# Side-chain replacements in a minibinder against microsomal glutathione S-transferase 3

The target, microsomal glutathione S-transferase 3 from Dothideomycetidae: MTSIVVPKEYGYVIAATASTFFLSFWHGLRIGSFRKQAGLGYPKAYADSSDMSAADSADKKKAMYLFNCAKRAEDNYHENHASVIAAMLIAGVQYPLTTTGLGVAWMVGRLVYAVGYTRKDKSNGEGRLAGSFFWFAQLALFGLTGWTGIKMVL

The starting minibinder, 91 residues long: SEEDRKLAESLESQANAAADEFDQKAKDNPDSPNKEDRRKNAAGLRGLISIVANGPLSDAEKALLFGLMLIFVKITIEVDDDPEVYNAHNL

The site is mostly helical. The target presents a hydrophobic surface that includes Leu129, Phe133, Trp135, Phe136 and Leu139, along with small residues such as Gly101, Ala105 and Ala137. Polar partners come from the target's Tyr95, Trp147 and Lys151 in one region, and its Arg119, Lys122, Glu126 and Arg128 in another. The binder meets this site with helices 2, 3 and 4 and nearby loops.

All structures and changes in binding are computed, not measured. Each mutant is compared with the parent sequence, meaning the best design up to that point. Residues belong to the binder unless assigned to the target.

## V73A

V73A is predicted to improve binding. In helix 3, valine and alanine both touch the target's Phe136, although Ile51 loses contact with target Leu102 in the mutant. The smaller side chain may sit more easily against the ring, and alanine also favors a helix more than branched valine does. V73A enters the parent sequence.

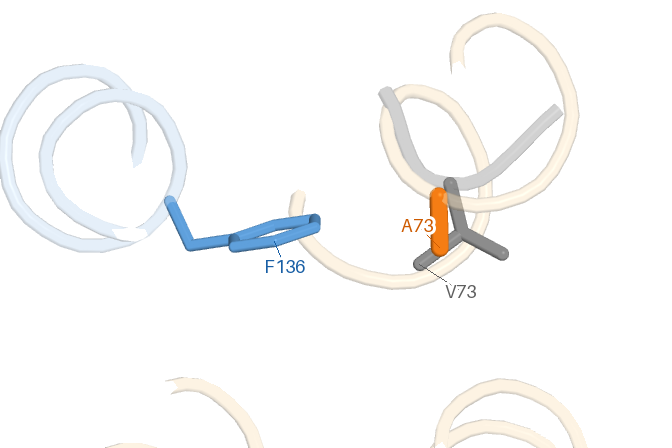
V73A beside target Phe136, with the old side chain in gray, the new one in orange and the target in blue. Dashes in these pictures mark polar contacts in a single prediction; the description keeps to bonds found in a majority of the models.

## F72M

Predicted affinity for the F72M mutant stays about the same. Methionine in helix 3 meets the target's Trp135, Phe136 and Leu139 just as phenylalanine does, suggesting that a flexible hydrophobic chain can stand in for the ring. The parent keeps Phe72.

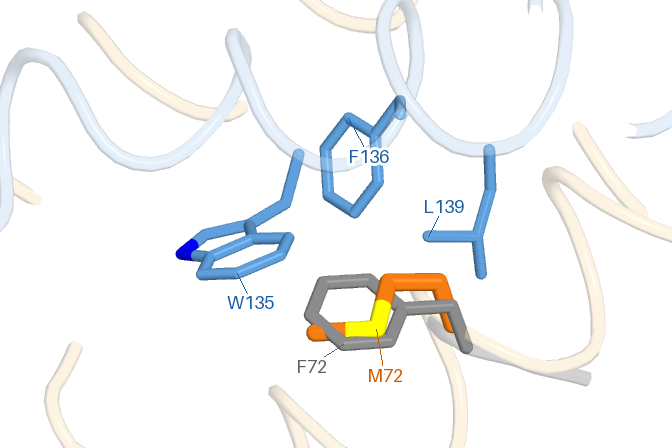
F72M with target Trp135, Phe136 and Leu139.

## D37A

If D37A is introduced, binding is expected to change little. Alanine in helix 2 keeps contact with the target's Leu129 and Ala130 but gives up salt bridges to its Arg119 and Lys122. Binder Glu36 takes over the bridge to target Arg119, which may compensate. The parent is unchanged.

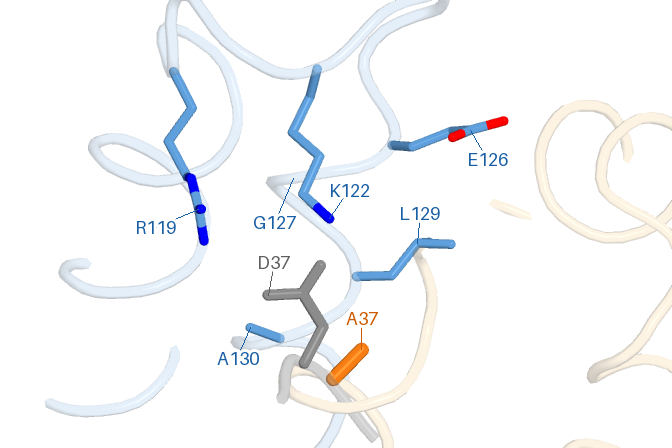
D37A with target Arg119, Lys122, Leu129 and Ala130.

## K40L, N41L and Y86K

Should K40L, N41L and Y86K be made together, modelled recognition of the target deteriorates sharply. In helix 2, Leu40 still touches target Ala130, while Leu41 trades a hydrogen bond to the backbone of target Phe133 for nonpolar contact. In helix 4, Tyr86 lies against the target's Arg128 and Leu129 and hydrogen-bonds to its Ser132, whereas Lys86 only grazes that leucine. Either loss could matter, but the effects are not separated, and the mutant is set aside.

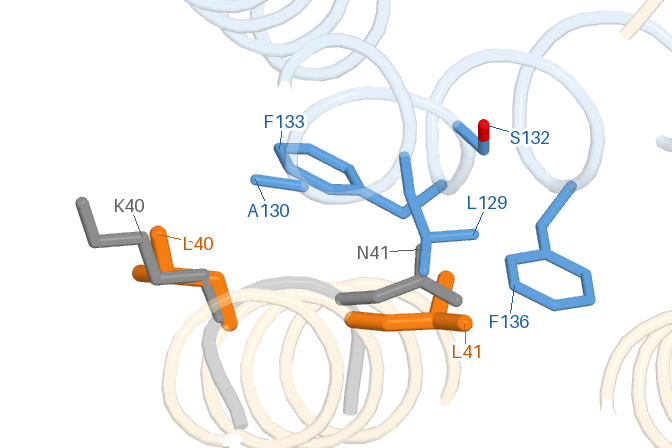
N41L and K40L with target Ala130, Ser132, Phe133 and Phe136.

## L48A

The binder carrying L48A underperforms the parent sequence in predicted binding. Leu48 reaches from helix 2 to the target's Ala105, Phe133, Phe136 and Ala137, of which alanine only brushes Phe136. Truncation probably leaves a hydrophobic hollow unfilled, and Leu48 stays.

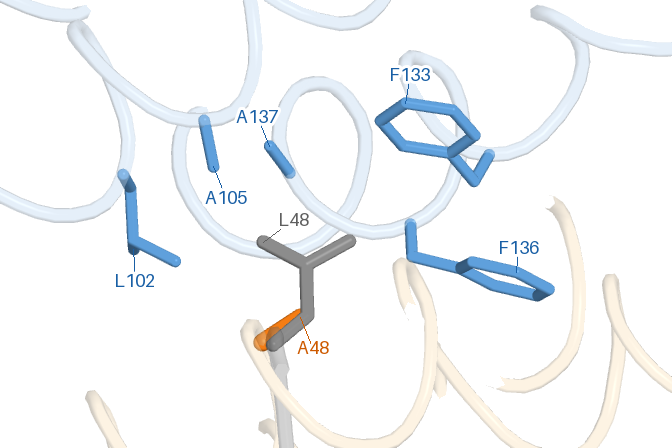
L48A with target Ala105, Phe133, Phe136 and Ala137.

## N34F, D37A and F72M

For the mutant combining N34F, D37A and F72M, computed binding improves. Loop residue 34 loses its hydrogen bond to target Lys122, but the new ring lies against target Glu126 as well as Leu129. Ala37 and Met72 behave as before, with Glu36 again pairing with target Arg119.

Because D37A and F72M are each neutral alone, Phe34 is the likeliest source of the gain, though it may depend on its companions. All three are carried forward.

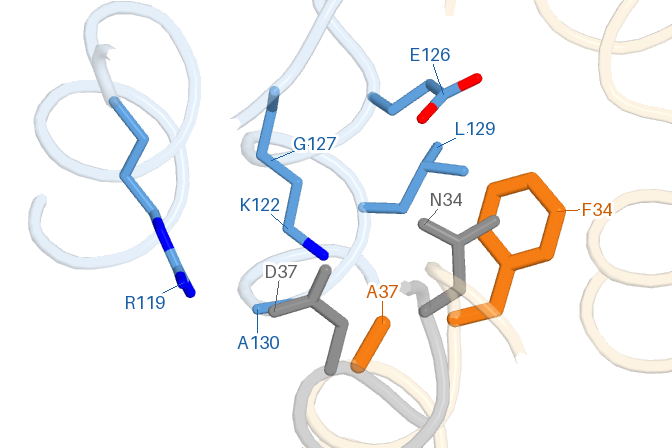
D37A and N34F with target Arg119, Lys122, Glu126 and Leu129.

## L48N

L48N is predicted to impair binding severely. The parent's leucine contacts the target's Ala105, Phe136 and Ala137, but the mutant cannot be placed reliably on the target, so its contacts are unknown. Together with L48A, this suggests that the position needs both bulk and nonpolar character. Leucine is retained.

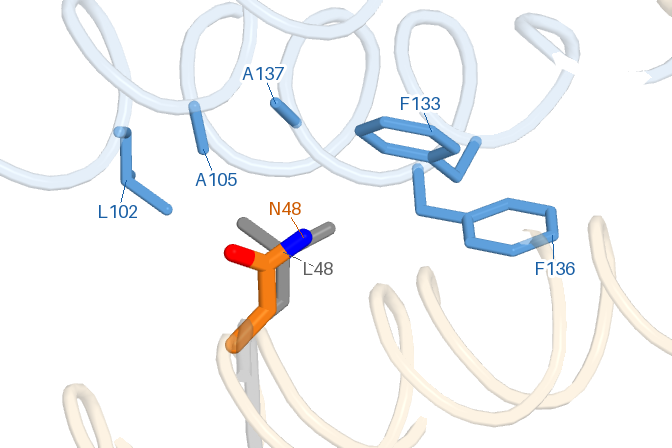
L48N, laid onto the parent's pose, with target Ala105, Phe136 and Ala137.

## I51D

Predicted affinity for the I51D mutant goes down. Ile51 in helix 2 rests on target Gly101, whereas aspartate finds no lasting partner, and Asn41 also loses hydrogen bonds to the target backbone. Glycine leaves an open patch of helix that probably suits a nonpolar chain better than a carboxylate. Ile51 stays.

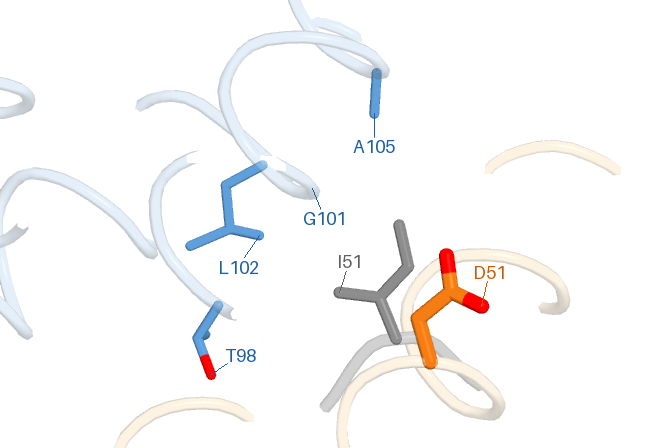
I51D with target Thr98, Gly101, Leu102 and Ala105.

## L57F

If L57F is introduced, the prediction is a large loss of binding. Loop residue Leu57 touches the target's Tyr95 and Thr98; phenylalanine keeps both and adds target Leu144. Meanwhile, Glu61 no longer lies against target Tyr95. The larger ring may disturb the local fit, but the contacts do not explain so large a loss. The parent keeps Leu57.

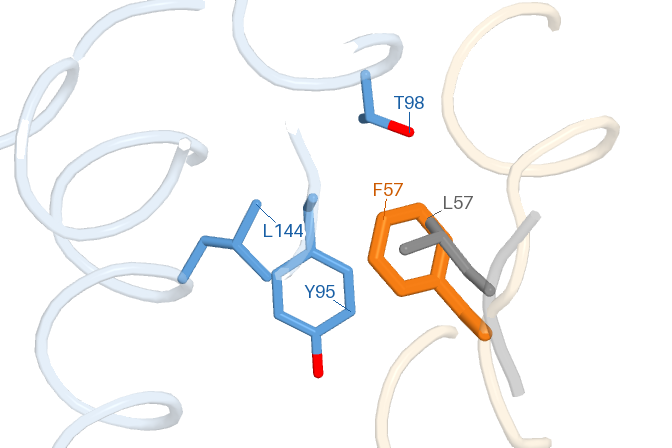
L57F with target Tyr95, Thr98 and Leu144.

## K40L

Should K40L be made alone, recognition of the target is expected to continue essentially unaltered. Both side chains touch target Ala130, so the charge appears dispensable. Although the parent has since changed, this points to N41L, Y86K or the combination as the cause of the earlier triple mutant's decline. K40L is not adopted.

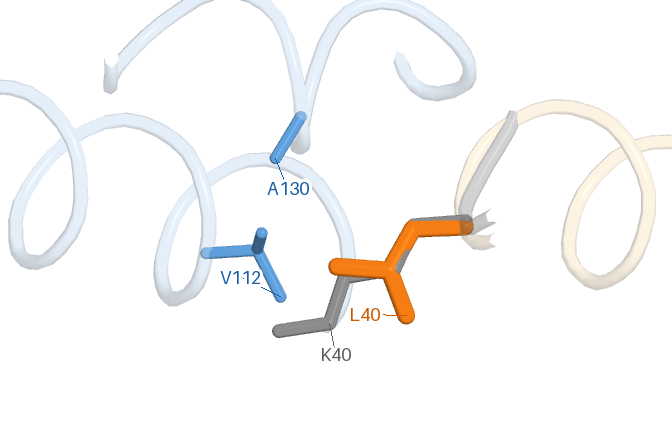
K40L with target Val112 and Ala130.

## Y86F

The binder carrying Y86F roughly matches the parent sequence in predicted binding. In this parent, Tyr86 simply leans on target Leu129, and phenylalanine does the same without a hydroxyl group. Tyrosine remains.

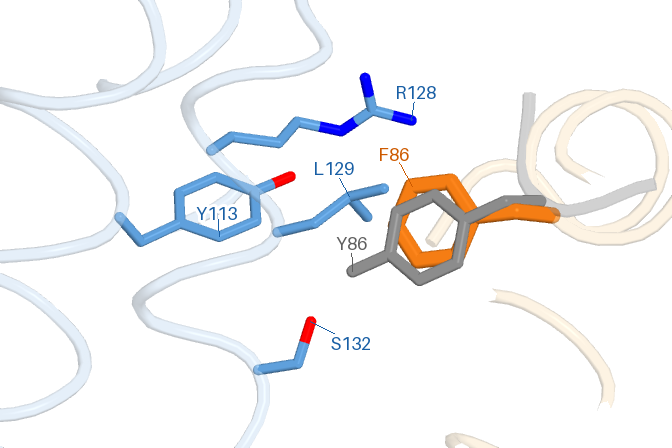
Y86F with target Tyr113, Arg128, Leu129 and Ser132.

## L45R

For the L45R mutant, modelled binding persists almost unchanged. Arginine keeps the contact between this helix 2 position and target Phe136, presumably through the hydrocarbon part of its chain. Asn41 loses hydrogen bonds to the backbone of target Ser132 and Phe133 without evident net cost. Leu45 is retained.

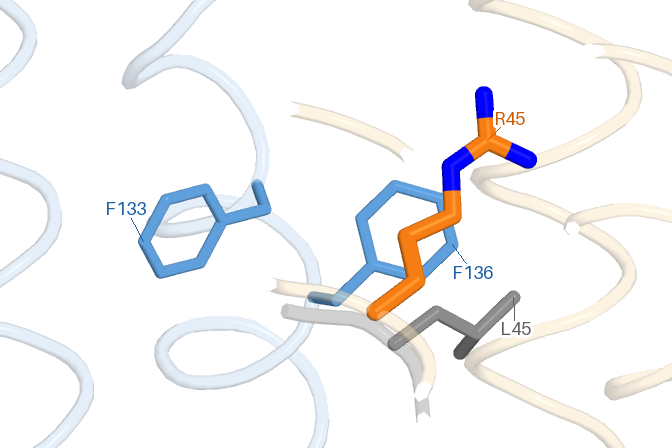
L45R with target Phe133 and Phe136.

## L45F, A73T and L91Y

Together, L45F, A73T and L91Y are predicted to impair binding. Positions 45 and 73 still touch target Phe136, now with larger side chains. At the C terminus, Leu91 lies against target Trp135 and makes backbone hydrogen bonds with target Tyr113 and Arg128; Tyr91 exchanges these for contact and a backbone hydrogen bond with target Arg72.

The rearranged terminus could be responsible, as could crowding, since threonine restores a valine-like branch at position 73. No replacement is isolated, and none is kept.

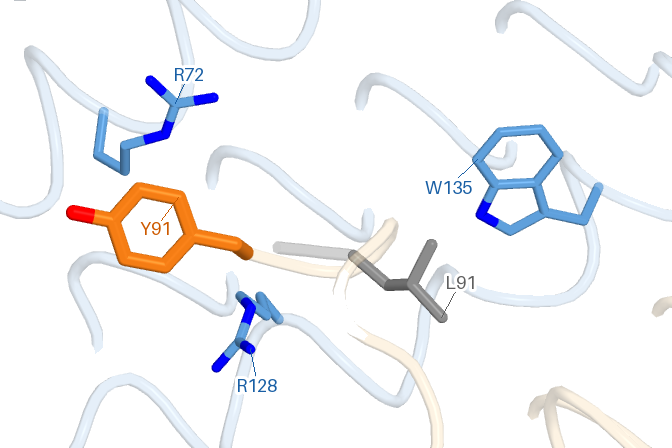
L91Y with target Arg72, Arg128 and Trp135.

## E61D

Predicted affinity for the E61D mutant falls. Glu61 in helix 3 hydrogen-bonds to the target's Tyr95 and Trp147 and forms a salt bridge with its Lys151. Aspartate keeps the bond to the tryptophan but loses the bond to the tyrosine and the salt bridge. Since the charge is identical, its shorter reach is the likely cause. Glu61 stays.

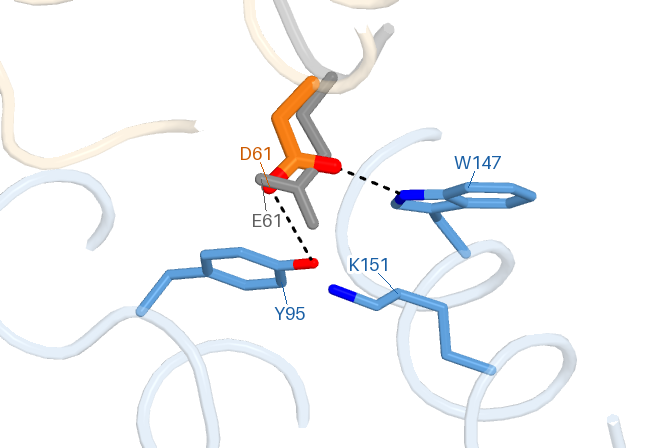
E61D with target Tyr95, Trp147 and Lys151.

## G44L, E61T and M72L

If G44L, E61T and M72L are introduced, binding is expected to be greatly impaired. No dependable model of this complex emerges, so any explanation rests on the parent. There, Gly44 in helix 2 skims target Phe133, perhaps leaving no room for leucine, and Met72 meets target Trp135, Phe136 and Leu139. Threonine also lacks the charge and reach of Glu61. The effects cannot be separated, and the parent stands.

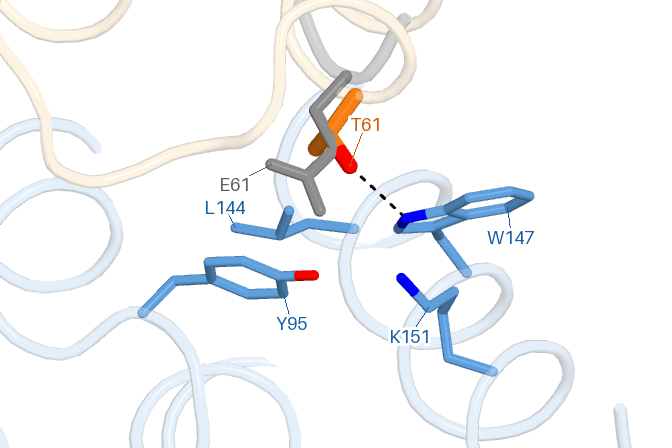
E61T with target Tyr95, Leu144, Trp147 and Lys151.

## D80M

Should D80M be made, computed recognition of the target improves. Asp80 in helix 3 has no stable contact with the target, while methionine reaches target Leu129. Along the same helix, Leu64 and Leu68 gain contacts with the target's Gly143 and Leu139, respectively. The longer, nonpolar chain probably extends the hydrophobic interface. D80M joins the parent sequence.

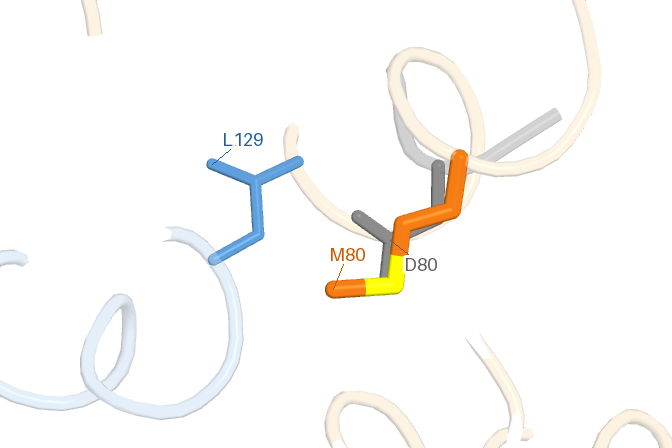
D80M with target Leu129.

## Y86F in the presence of Met80

The binder carrying Y86F approximately matches the new parent in predicted binding. Here Tyr86 hydrogen-bonds to target Arg128 and to the backbone of target Asn124, Gly125 and Glu126. Phenylalanine loses these bonds but lies against the target's Asn124, Glu126 and Leu129. The bonds may do little more than repay the cost of removing water from the hydroxyl. Tyr86 remains.

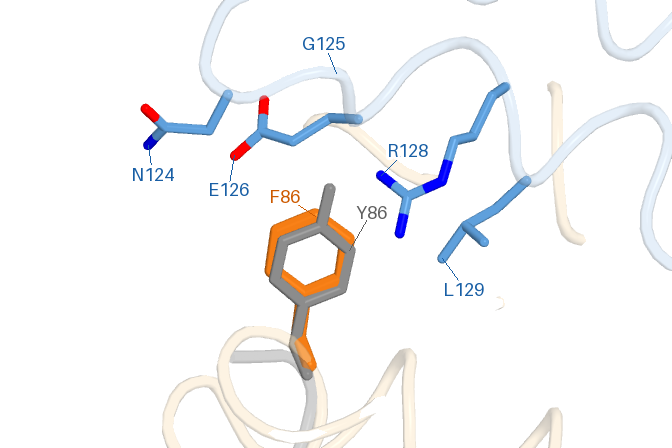
Y86F with target Asn124, Gly125, Glu126, Arg128 and Leu129.

## What the target wants from a binder

The best design carries N34F, D37A, F72M, V73A and D80M, and its predicted binding is far better than that of the starting design.

Its sequence: SEEDRKLAESLESQANAAADEFDQKAKDNPDSPFKEARRKNAAGLRGLISIVANGPLSDAEKALLFGLMLIMAKITIEVMDDPEVYNAHNL

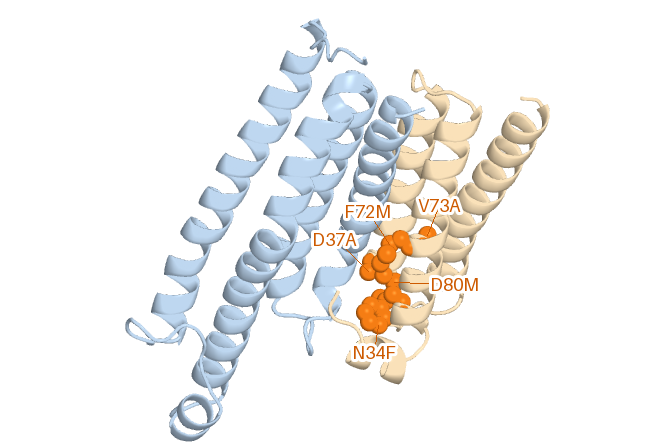
The final complex, with the target in pale blue, the binder in pale orange and the side chains that differ from the start as orange spheres.

The predictions favor a closely fitted hydrophobic interface. Leu48 sits among the target's Ala105, Phe136 and Ala137, Ile51 covers its Gly101, and Leu57 lies beside its Tyr95 and Thr98. The clearest polar preference is for Glu61, an acid long enough to reach the target's Tyr95, Trp147 and Lys151 together. The predictions also favor a small residue at position 73, against target Phe136, and nonpolar cover for target Leu129 from Met80 and probably Phe34.

Positions 37, 40, 45, 72 and 86 each tolerate a replacement that preserves nonpolar contact. The changes to avoid, by these predictions, are a small or polar residue at 48, an acid at 51, a phenyl ring at 57 and a shortened side chain at 61.